The target was a bacterial cysteine methyltransferase: MIARELILETVMRIPEGRVATYGQVARAAGLPGRARLVGKSLRGLGAESIVPWQRVLGAGGRISIPDAQTARLQRDLLQDEGVRFSGKRVLLAGQLWDEGLDD

The starting binder was a nanobody, numbered here sequentially along its chain: EVQLVESGGGLVQPGGSLRLSCTASGMTFDYNFMGWYRQAPGNQRELAATIFPSGTAFYADSVKGRFTISRDKNTVYLQMNSLKPEDTAVYYCHLEEFGDGTPAGNYWGQGTQVTVSS

Predicted structure:
């Protein structure tokens, strides 16, 4: 599926230690407004995936994954990358990927 | 079952070239990344290069400009030029299926030794 490939290729470009929102990834992939498709496209990728799905977050830095174990994995992977949290949310200031931002 | 068969490793002098190949069989899904990881003694396995079905390739910084990944259907190639002693490692073919199955499938070859030494 071409849209999924675009999304996965886009996520591959997010550097270690940086994060992006689902909407940001959609815009960077050339699919503005398709944030839900980004989430769907990343479902089922695990700790062994080359795609850094853990770097993609909900609005405001929210870990939006409903499965508790996968949500914990996302947090652990991000912390291993040095990504900073405030409570349950990732601190977006200073840690956002610089592509796909809404001007 | 998915099987990955690698070839092309060997011993070369610094500045030399090698070409690795890997053929995948037994795949049940057409959407996958193929690529190469490498592992030197005492180090963790690291990505060297990967390629999407679209032909879009991603490289580790340590190999950019020297290595070129390419793909023809179920066979992936890694052209390694200007080889350095630091490139000495076991090179593993890798395939990740990214279809709608959960969990995503990840498959590894047996590894082929590349040794760069005077």
């Amino acid at each position: 599926m071409i849209a999924r490939e675009l999304i996965l290729e886009t996520v591959m470009r997010i550097p270690e230690g940086r994060v992006a929102t689902y909407g940001q990834v959609a815009r960077a992939a050339g699919l503005p407004g398709r944030a839900r498709l980004v989430g769907k496209s990343l479902r089922g990728l695990g700790a062994e995936s080359i795609v850094p799905w853990q770097r993609v977050l909900g609005a405001g830095g929210r870990i939006s994954i409903p499965d508790a174990q996968t949500a914990r994995l996302q947090r652990d992977l991000l912390q291993d990358e040095g990504v900073r949290f405030s409570g349950k949310r990732v601190l977006l200031a200073g840690q956002l990927w610089d592509e796909g931002l809404d001007d | 079952e998915v099987q990955l068969v690698e070839s092309g490793g060997g011993l070369v002098q610094p500045g030399g070239s090698l070409r690795l190949s890997c053929t995948a069989s037994g795949m049940t899904f057409d959407y996958n990344f193929m690529g190469w990881y490498r592992q030197a003694p005492g180090n963790q396995r690291e990505l060297a290069a990967t390629i999407f079905p679209s032909g879009t390739a991603f490289y580790a910084d340590s190999v950019k400009g020297r290595f070129t990944i390419s793909r023809d259907k179920n066979t992936v190639y890694l052209q390694m030029n200007s080889l350095k002693p630091e490139d000495t490692a076991v090179y593993y073919c890798h395939l990740e299926e990214f279809g709608d199955g959960t969990p995503a499938g990840n498959y590894w070859g047996q590894g082929t030794q590349v040794t760069v030494s005077s």

The target site combined helical residues (Arg4, Glu5, Leu8, Glu9, Met12, Arg13) with loop residues (Met1, Ile2, Gly44, Leu45 and Glu48 through Val51). All structures and outcomes below were computed, and none was tested experimentally. Each step modified the best design so far, the incumbent, and was compared with it. Substitutions always refer to the binder.

## Step 1: Gly99Ala

Gly99, in CDR3, only grazed the target's Arg4. With Gly99Ala, the binder was predicted to bind less avidly. Alanine made no steady contact, and binder Ala104 lost its backbone hydrogen bond to target Gly44. The loop may have needed glycine's flexibility, and glycine stayed.

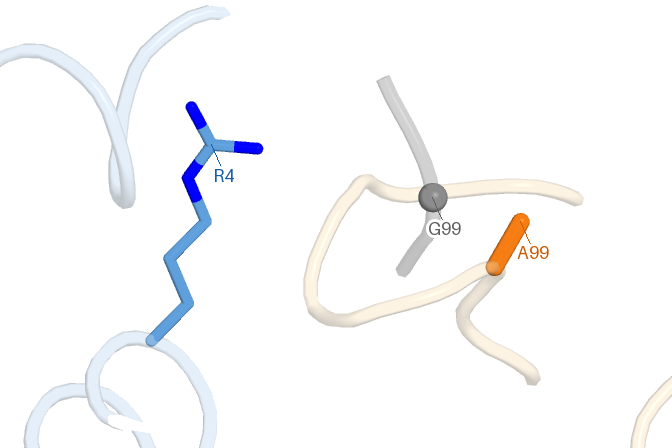
Gly99Ala near Arg4, with the old side chain gray, the new one orange and target residues blue. Here and below, any dashes link polar atoms that lie close in one sampled model; the text goes by what most predictions agree on, which may be fewer bonds.

## Step 2: Tyr31Ser

Tyr31, in CDR1, lay against target Glu5. Introducing Tyr31Ser left predicted affinity about the same. Serine hydrogen-bonded to Glu5, apparently an even trade for the ring's packing, and the incumbent stood.

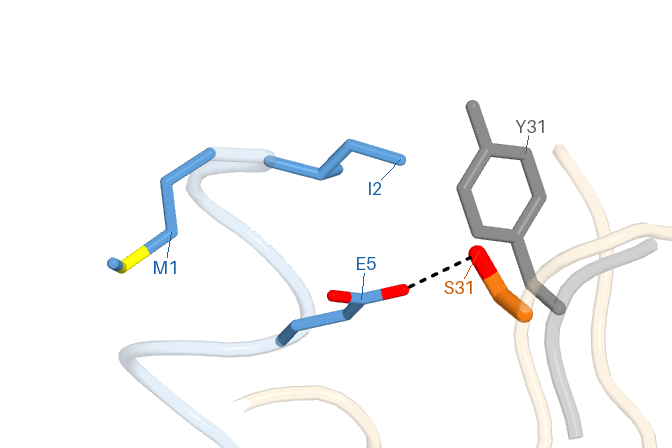
Tyr31Ser with target Met1, Ile2 and Glu5.

## Step 3: Tyr31Val

Valine next replaced the same tyrosine resting on target Glu5. The modelled binder ended up binding much like the incumbent. Valine touched target Ile2 instead, suggesting the ring was dispensable, but it was not adopted.

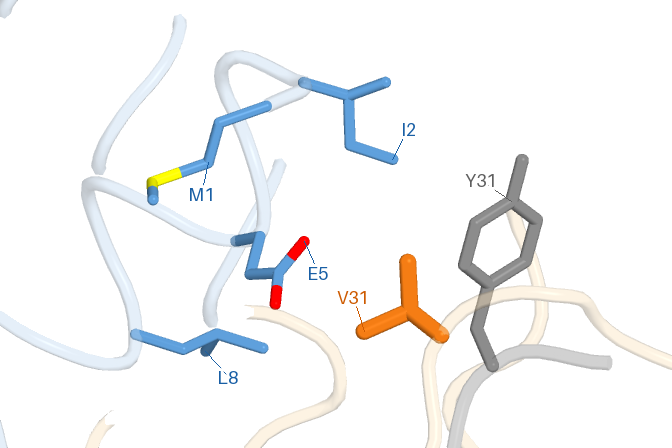
Tyr31Val with target Met1, Ile2, Glu5 and Leu8.

## Step 4: Phe33Tyr

Phe33, in CDR1, nestled against the target's Leu8, Ile50 and Val51. With Phe33Tyr present, the predicted hold loosened. Tyrosine hydrogen-bonded to Ser49 but left Leu8, and binder Ala104 lost its bond to Gly44. A longer, more polar side chain probably suited this hydrophobic patch poorly, and it was dropped.

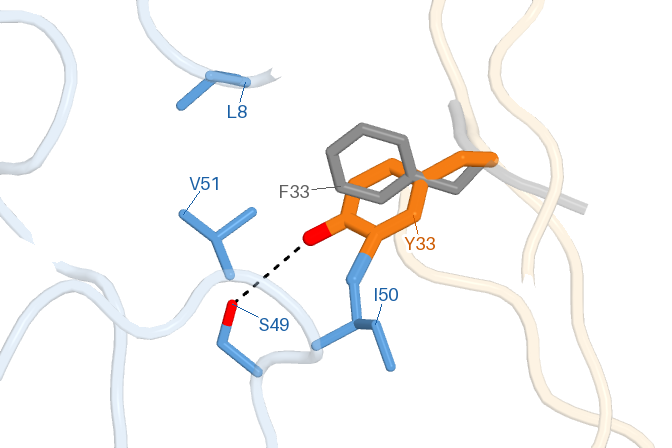
Phe33Tyr with target Leu8, Ser49, Ile50 and Val51.

## Step 5: Thr102Val

Thr102, in CDR3, just brushed target Gly44. For Thr102Val, the model expected binding to hold. Valine had no steady contact, so the position seemed peripheral, and threonine remained.

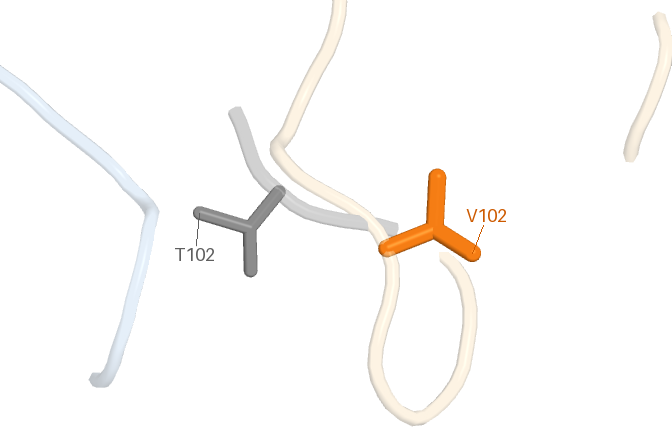
Thr102Val, with the old binder laid onto the new pose and no target residue close enough to draw.

## Step 6: Ala57Pro and Glu96Gln

Ala57, in CDR2, had no steady contact, whereas Glu96, in CDR3, packed against target Ser49 and hydrogen-bonded to both Ser49 and the Ile50 backbone. In silico, the pair lowered affinity sharply and was discarded. The model could not place the binder with confidence. Proline may have distorted CDR2, or the lost charge may have mattered, but the two could not be separated.

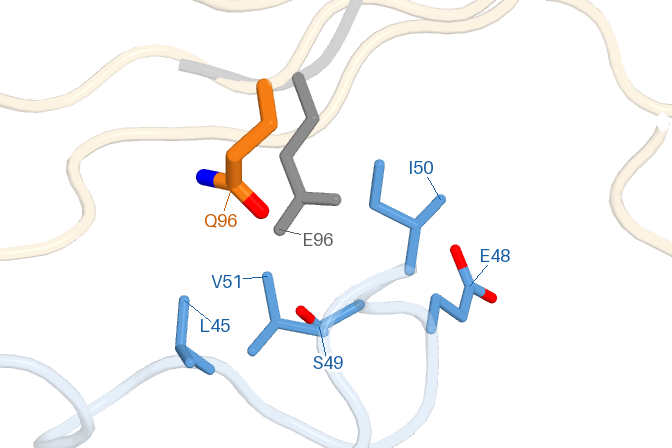
Glu96Gln with target Leu45 and Glu48 through Val51.

## Step 7: Glu96His and Pro103Ser

Glu96 was bonded to the target's Ser49 and Ile50, while Pro103, in CDR3, skimmed Gly44. With both substitutions, the binder was expected to bind less avidly, and neither was kept. Histidine touched Ser49 without the hydrogen bonds, serine made no steady contact, and binder Ala104 let go of Gly44. Either substitution could have unsettled CDR3.

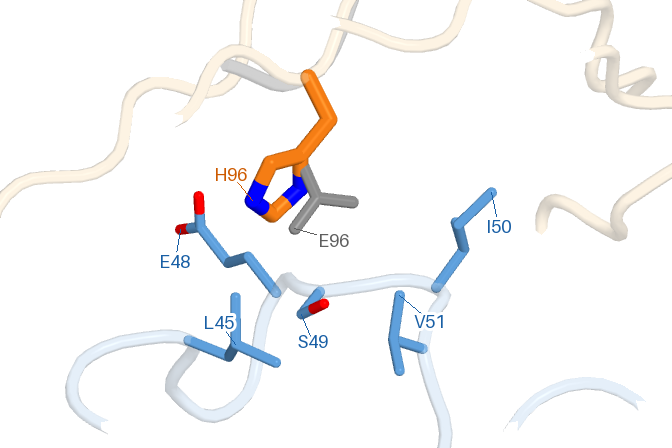
Glu96His with target Leu45 and Glu48 through Val51.

## Step 8: Phe33Leu

Leucine replaced the ring that contacted target Leu8, Ile50 and Val51. Introducing Phe33Leu raised predicted affinity, making this the incumbent. Leucine touched only Ile50, but binder Ser54 gained hydrogen bonds to target Glu5. Perhaps a smaller hydrophobic residue let the binder settle better, though those bonds had also appeared with the unfavorable tyrosine and could not explain the gain alone.

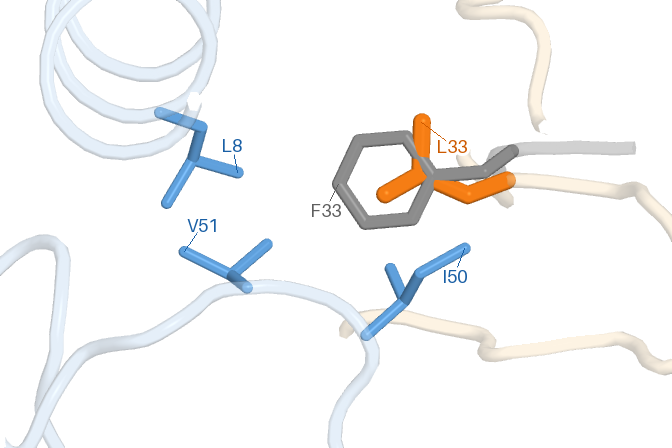
Phe33Leu with target Leu8, Ile50 and Val51.

## Step 9: Glu96Thr

Glu96 still hydrogen-bonded to target Ser49 and the Ile50 backbone. With threonine swapped in alone, the design ended up a far weaker predicted binder and was rejected. Threonine made no steady contact, probably being too short to reach the loop, and binder Asn106 came away from target Glu48.

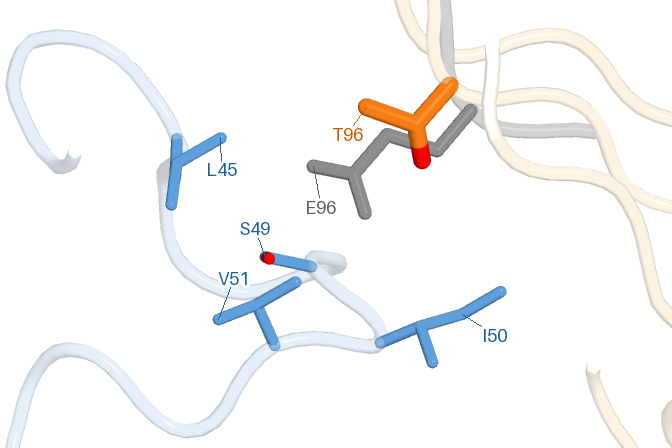
Glu96Thr with target Leu45, Ser49, Ile50 and Val51.

## Step 10: Tyr31Ile

Tyr31 still leaned on target Glu5. With Tyr31Ile present, the modelled hold tightened, and the substitution joined Leu33 in the incumbent. Isoleucine packed against both Arg4 and Glu5. Binder Leu33 reached Met12, and Phe98 gained Val51 and a backbone hydrogen bond to Arg4, although contacts with Glu48 were lost. Isoleucine may have fitted the nonpolar stems of Arg4 and Glu5 better than serine or valine, but those had been tried before Leu33 was in place.

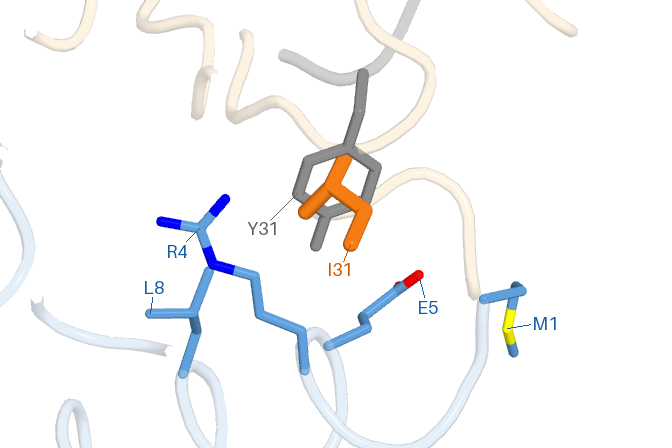
Tyr31Ile with target Met1, Arg4, Glu5 and Leu8.

## Step 11: Thr56Asp and Phe58Val

In CDR2, Thr56 packed against and hydrogen-bonded to target Glu9, while Phe58 covered Met12 and Arg13. For this pair, the model expected binding to fall steeply, so the incumbent stood. Aspartate put a negative charge beside Glu9, and valine kept only Met12. Repulsion and lost packing were both plausible causes.

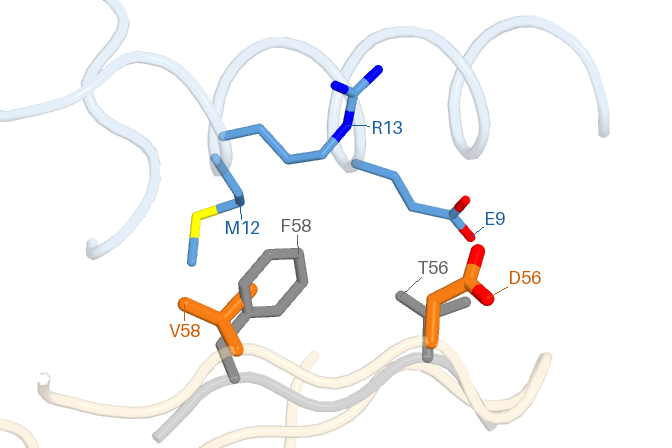
Phe58Val and Thr56Asp with target Glu9, Met12 and Arg13.

## Step 12: Phe58Leu

This time only Phe58, lying across target Met12 and Arg13, was replaced. In silico, Phe58Leu greatly lowered affinity and was dropped. Like valine, leucine held Met12 but missed Arg13, and binder Ile31 again lost Glu5. The position seemed to need a broad ring, which can cover both methionine and arginine.

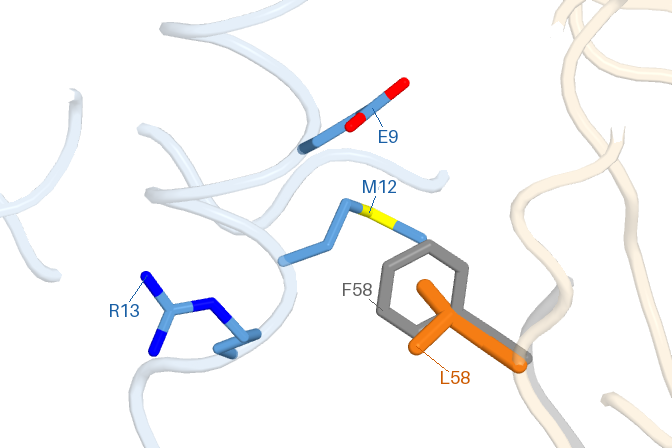
Phe58Leu with target Glu9, Met12 and Arg13.

## Step 13: Glu96Tyr and Gly99Thr

Glu96 held the target's Ser49 and Ile50, and Gly99 now made a backbone hydrogen bond to Arg4. With both substitutions, the binder was predicted to bind far less avidly, and neither was retained. Threonine kept the Arg4 bond. Tyrosine bonded to Ser49 and the Leu45 backbone but lost the Ile50 backbone bond. That loss, or a stiffer CDR3, may have been responsible.

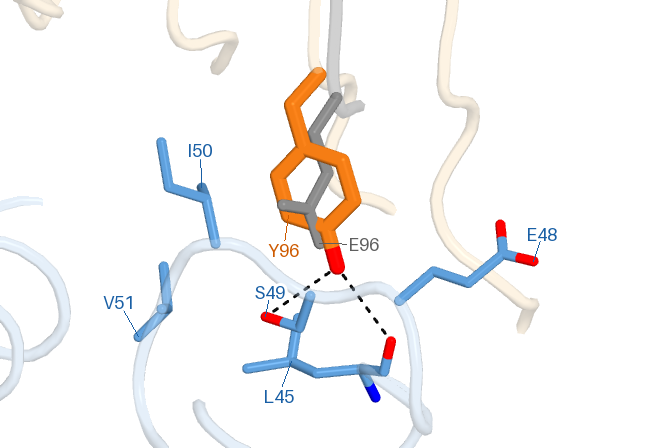
Glu96Tyr with target Leu45 and Glu48 through Val51.

## Step 14: Leu33Tyr and Gly99Tyr

Leu33 touched target Met12 and Ile50, and Gly99 bonded to Arg4 through its backbone. Introducing both tyrosines cut predicted affinity drastically, and they were discarded. No reliable pose emerged. Crowding was a reasonable guess, since added bulk had already fared poorly at each position separately.

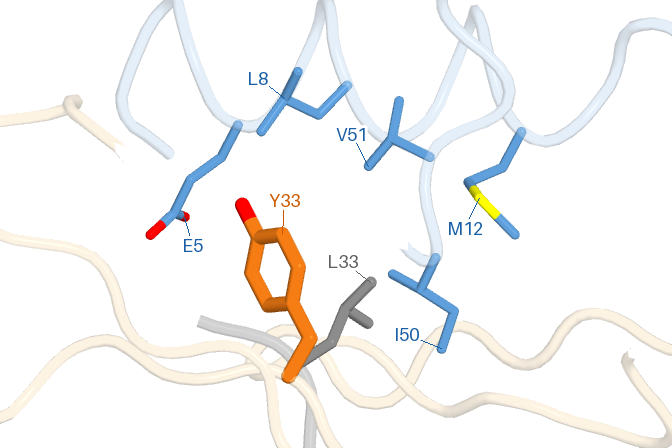
Leu33Tyr with target Glu5, Leu8, Met12, Ile50 and Val51.

## Step 15: Ser54Leu and Phe98Met

Ser54, in CDR2, hydrogen-bonded to target Glu5 and Glu9. Phe98, in CDR3, packed against Leu8, Leu45 and Val51, its backbone bonded to Arg4. With both swapped, the design ended up a weaker predicted binder and was set aside. The backbone bonds survived, but leucine could not replace serine's hydroxyl bonds, and methionine missed Val51. Either loss could have contributed.

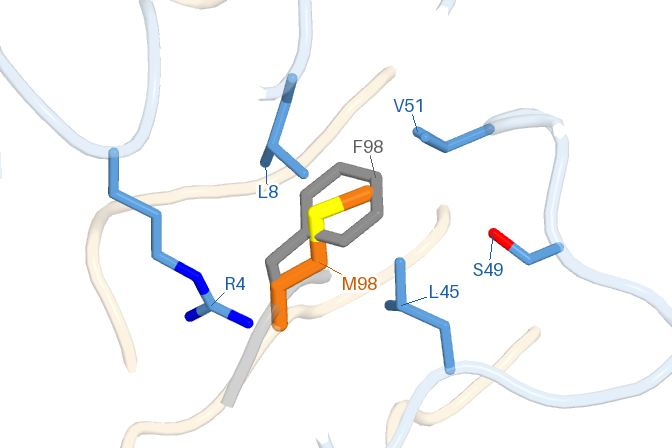
Phe98Met with target Arg4, Leu8, Leu45, Ser49 and Val51.

## Step 16: Glu96Phe

Phenylalanine replaced the glutamate bonded to target Ser49 and Ile50. With Glu96Phe present, the computed hold loosened, so glutamate stayed. The ring packed against Leu45, Ser49 and Ile50 but made no hydrogen bonds. Packing apparently compensated only partly, which would explain a milder drop than with threonine.

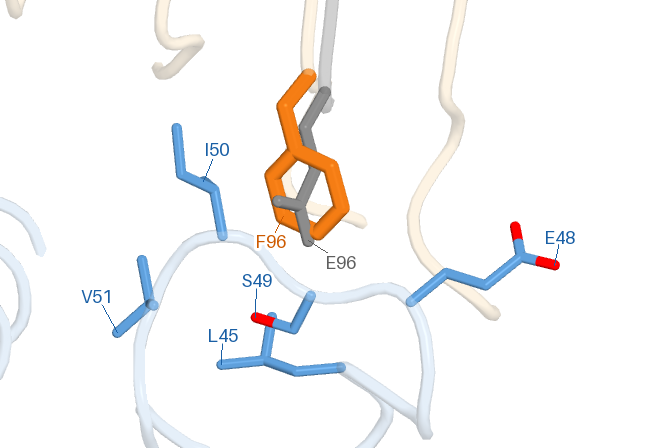
Glu96Phe with target Leu45 and Glu48 through Val51.

## Step 17: Pro53Thr and Asn106Gln

Pro53, in CDR2, only grazed target Glu5, as Asn106, in CDR3, did Glu48. For this pair, the model expected binding to rise, and both entered the incumbent. Thr53 made a backbone hydrogen bond to Glu5, plausibly through the amide hydrogen that proline lacks. The longer Gln106 packed against Glu48 and bonded to its backbone. Neither was tested alone, so the credit could not be divided.

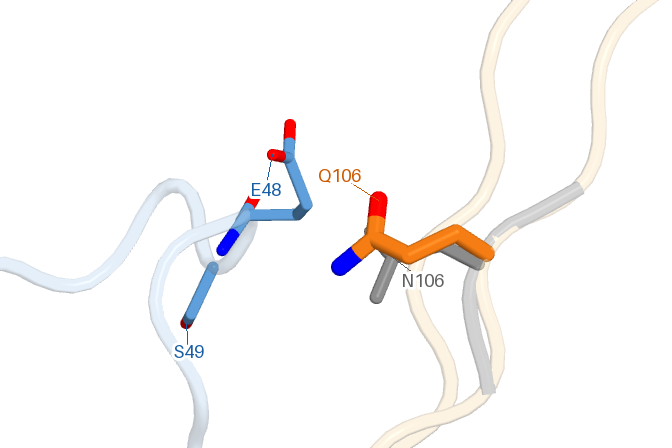
Asn106Gln with target Glu48 and Ser49.

## Step 18: Thr50Asp

The binder's Thr50, in CDR2, packed against the target's Ile50. In silico, Thr50Asp lowered affinity and was rejected. Aspartate scarcely reached Met12 and Ile50, while binder Leu47 lost Ile50 and Phe58 lost Arg13. A charge was probably unwelcome on this hydrophobic surface.

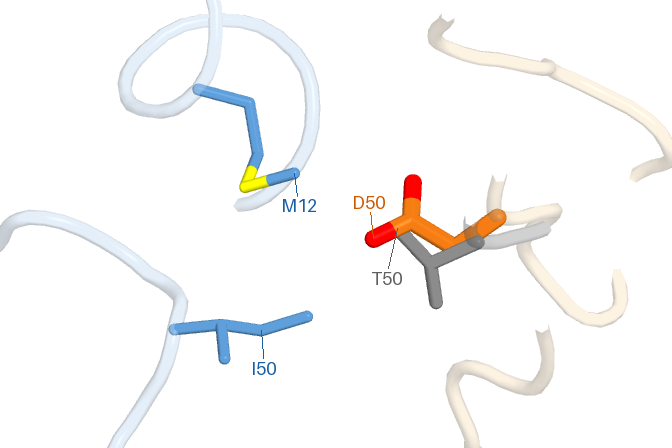
Thr50Asp with target Met12 and Ile50.

## What the predictions favored

The best design came from step 17 and carried Tyr31Ile, Phe33Leu, Pro53Thr and Asn106Gln. It had a confidently modelled interface and was predicted to bind far better than the start: EVQLVESGGGLVQPGGSLRLSCTASGMTFDINLMGWYRQAPGNQRELAATIFTSGTAFYADSVKGRFTISRDKNTVYLQMNSLKPEDTAVYYCHLEEFGDGTPAGQYWGQGTQVTVSS

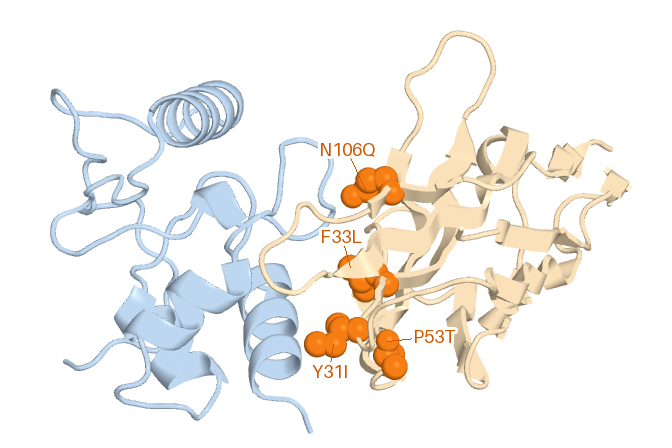
The final complex, with the target pale blue, the binder pale orange and side chains that differ from the start as orange spheres.

Along the target's helix, the predictions favored hydrophobic packing beside uncharged hydrogen-bonding groups. Binder Ile31 lay against Ile2, Arg4 and Glu5, Phe52 spanned Glu5 to Met12, and an aromatic ring at 58 reached Arg13. Thr53, Ser54 and Thr56 bonded to the acidic Glu5 and Glu9, while the backbone of Phe98 and Gly99 held Arg4.

At the target's loop, they favored glutamate at binder position 96, bonding to Ser49 and the Ile50 backbone. Around it, Leu33, Tyr37, Leu47, Thr50 and His94 enclosed target Ile50, Phe98 bridged Leu8, Leu45 and Val51, and Gln106 reached Glu48.

The models argued against replacing Glu96 or Gly99, shrinking Phe58, putting tyrosine at 33, or placing aspartate against target Ile50. They also cautioned against an acid beside Glu9 and against losing Ser54's hydroxyl or Phe98's ring, though that evidence came only from paired substitutions.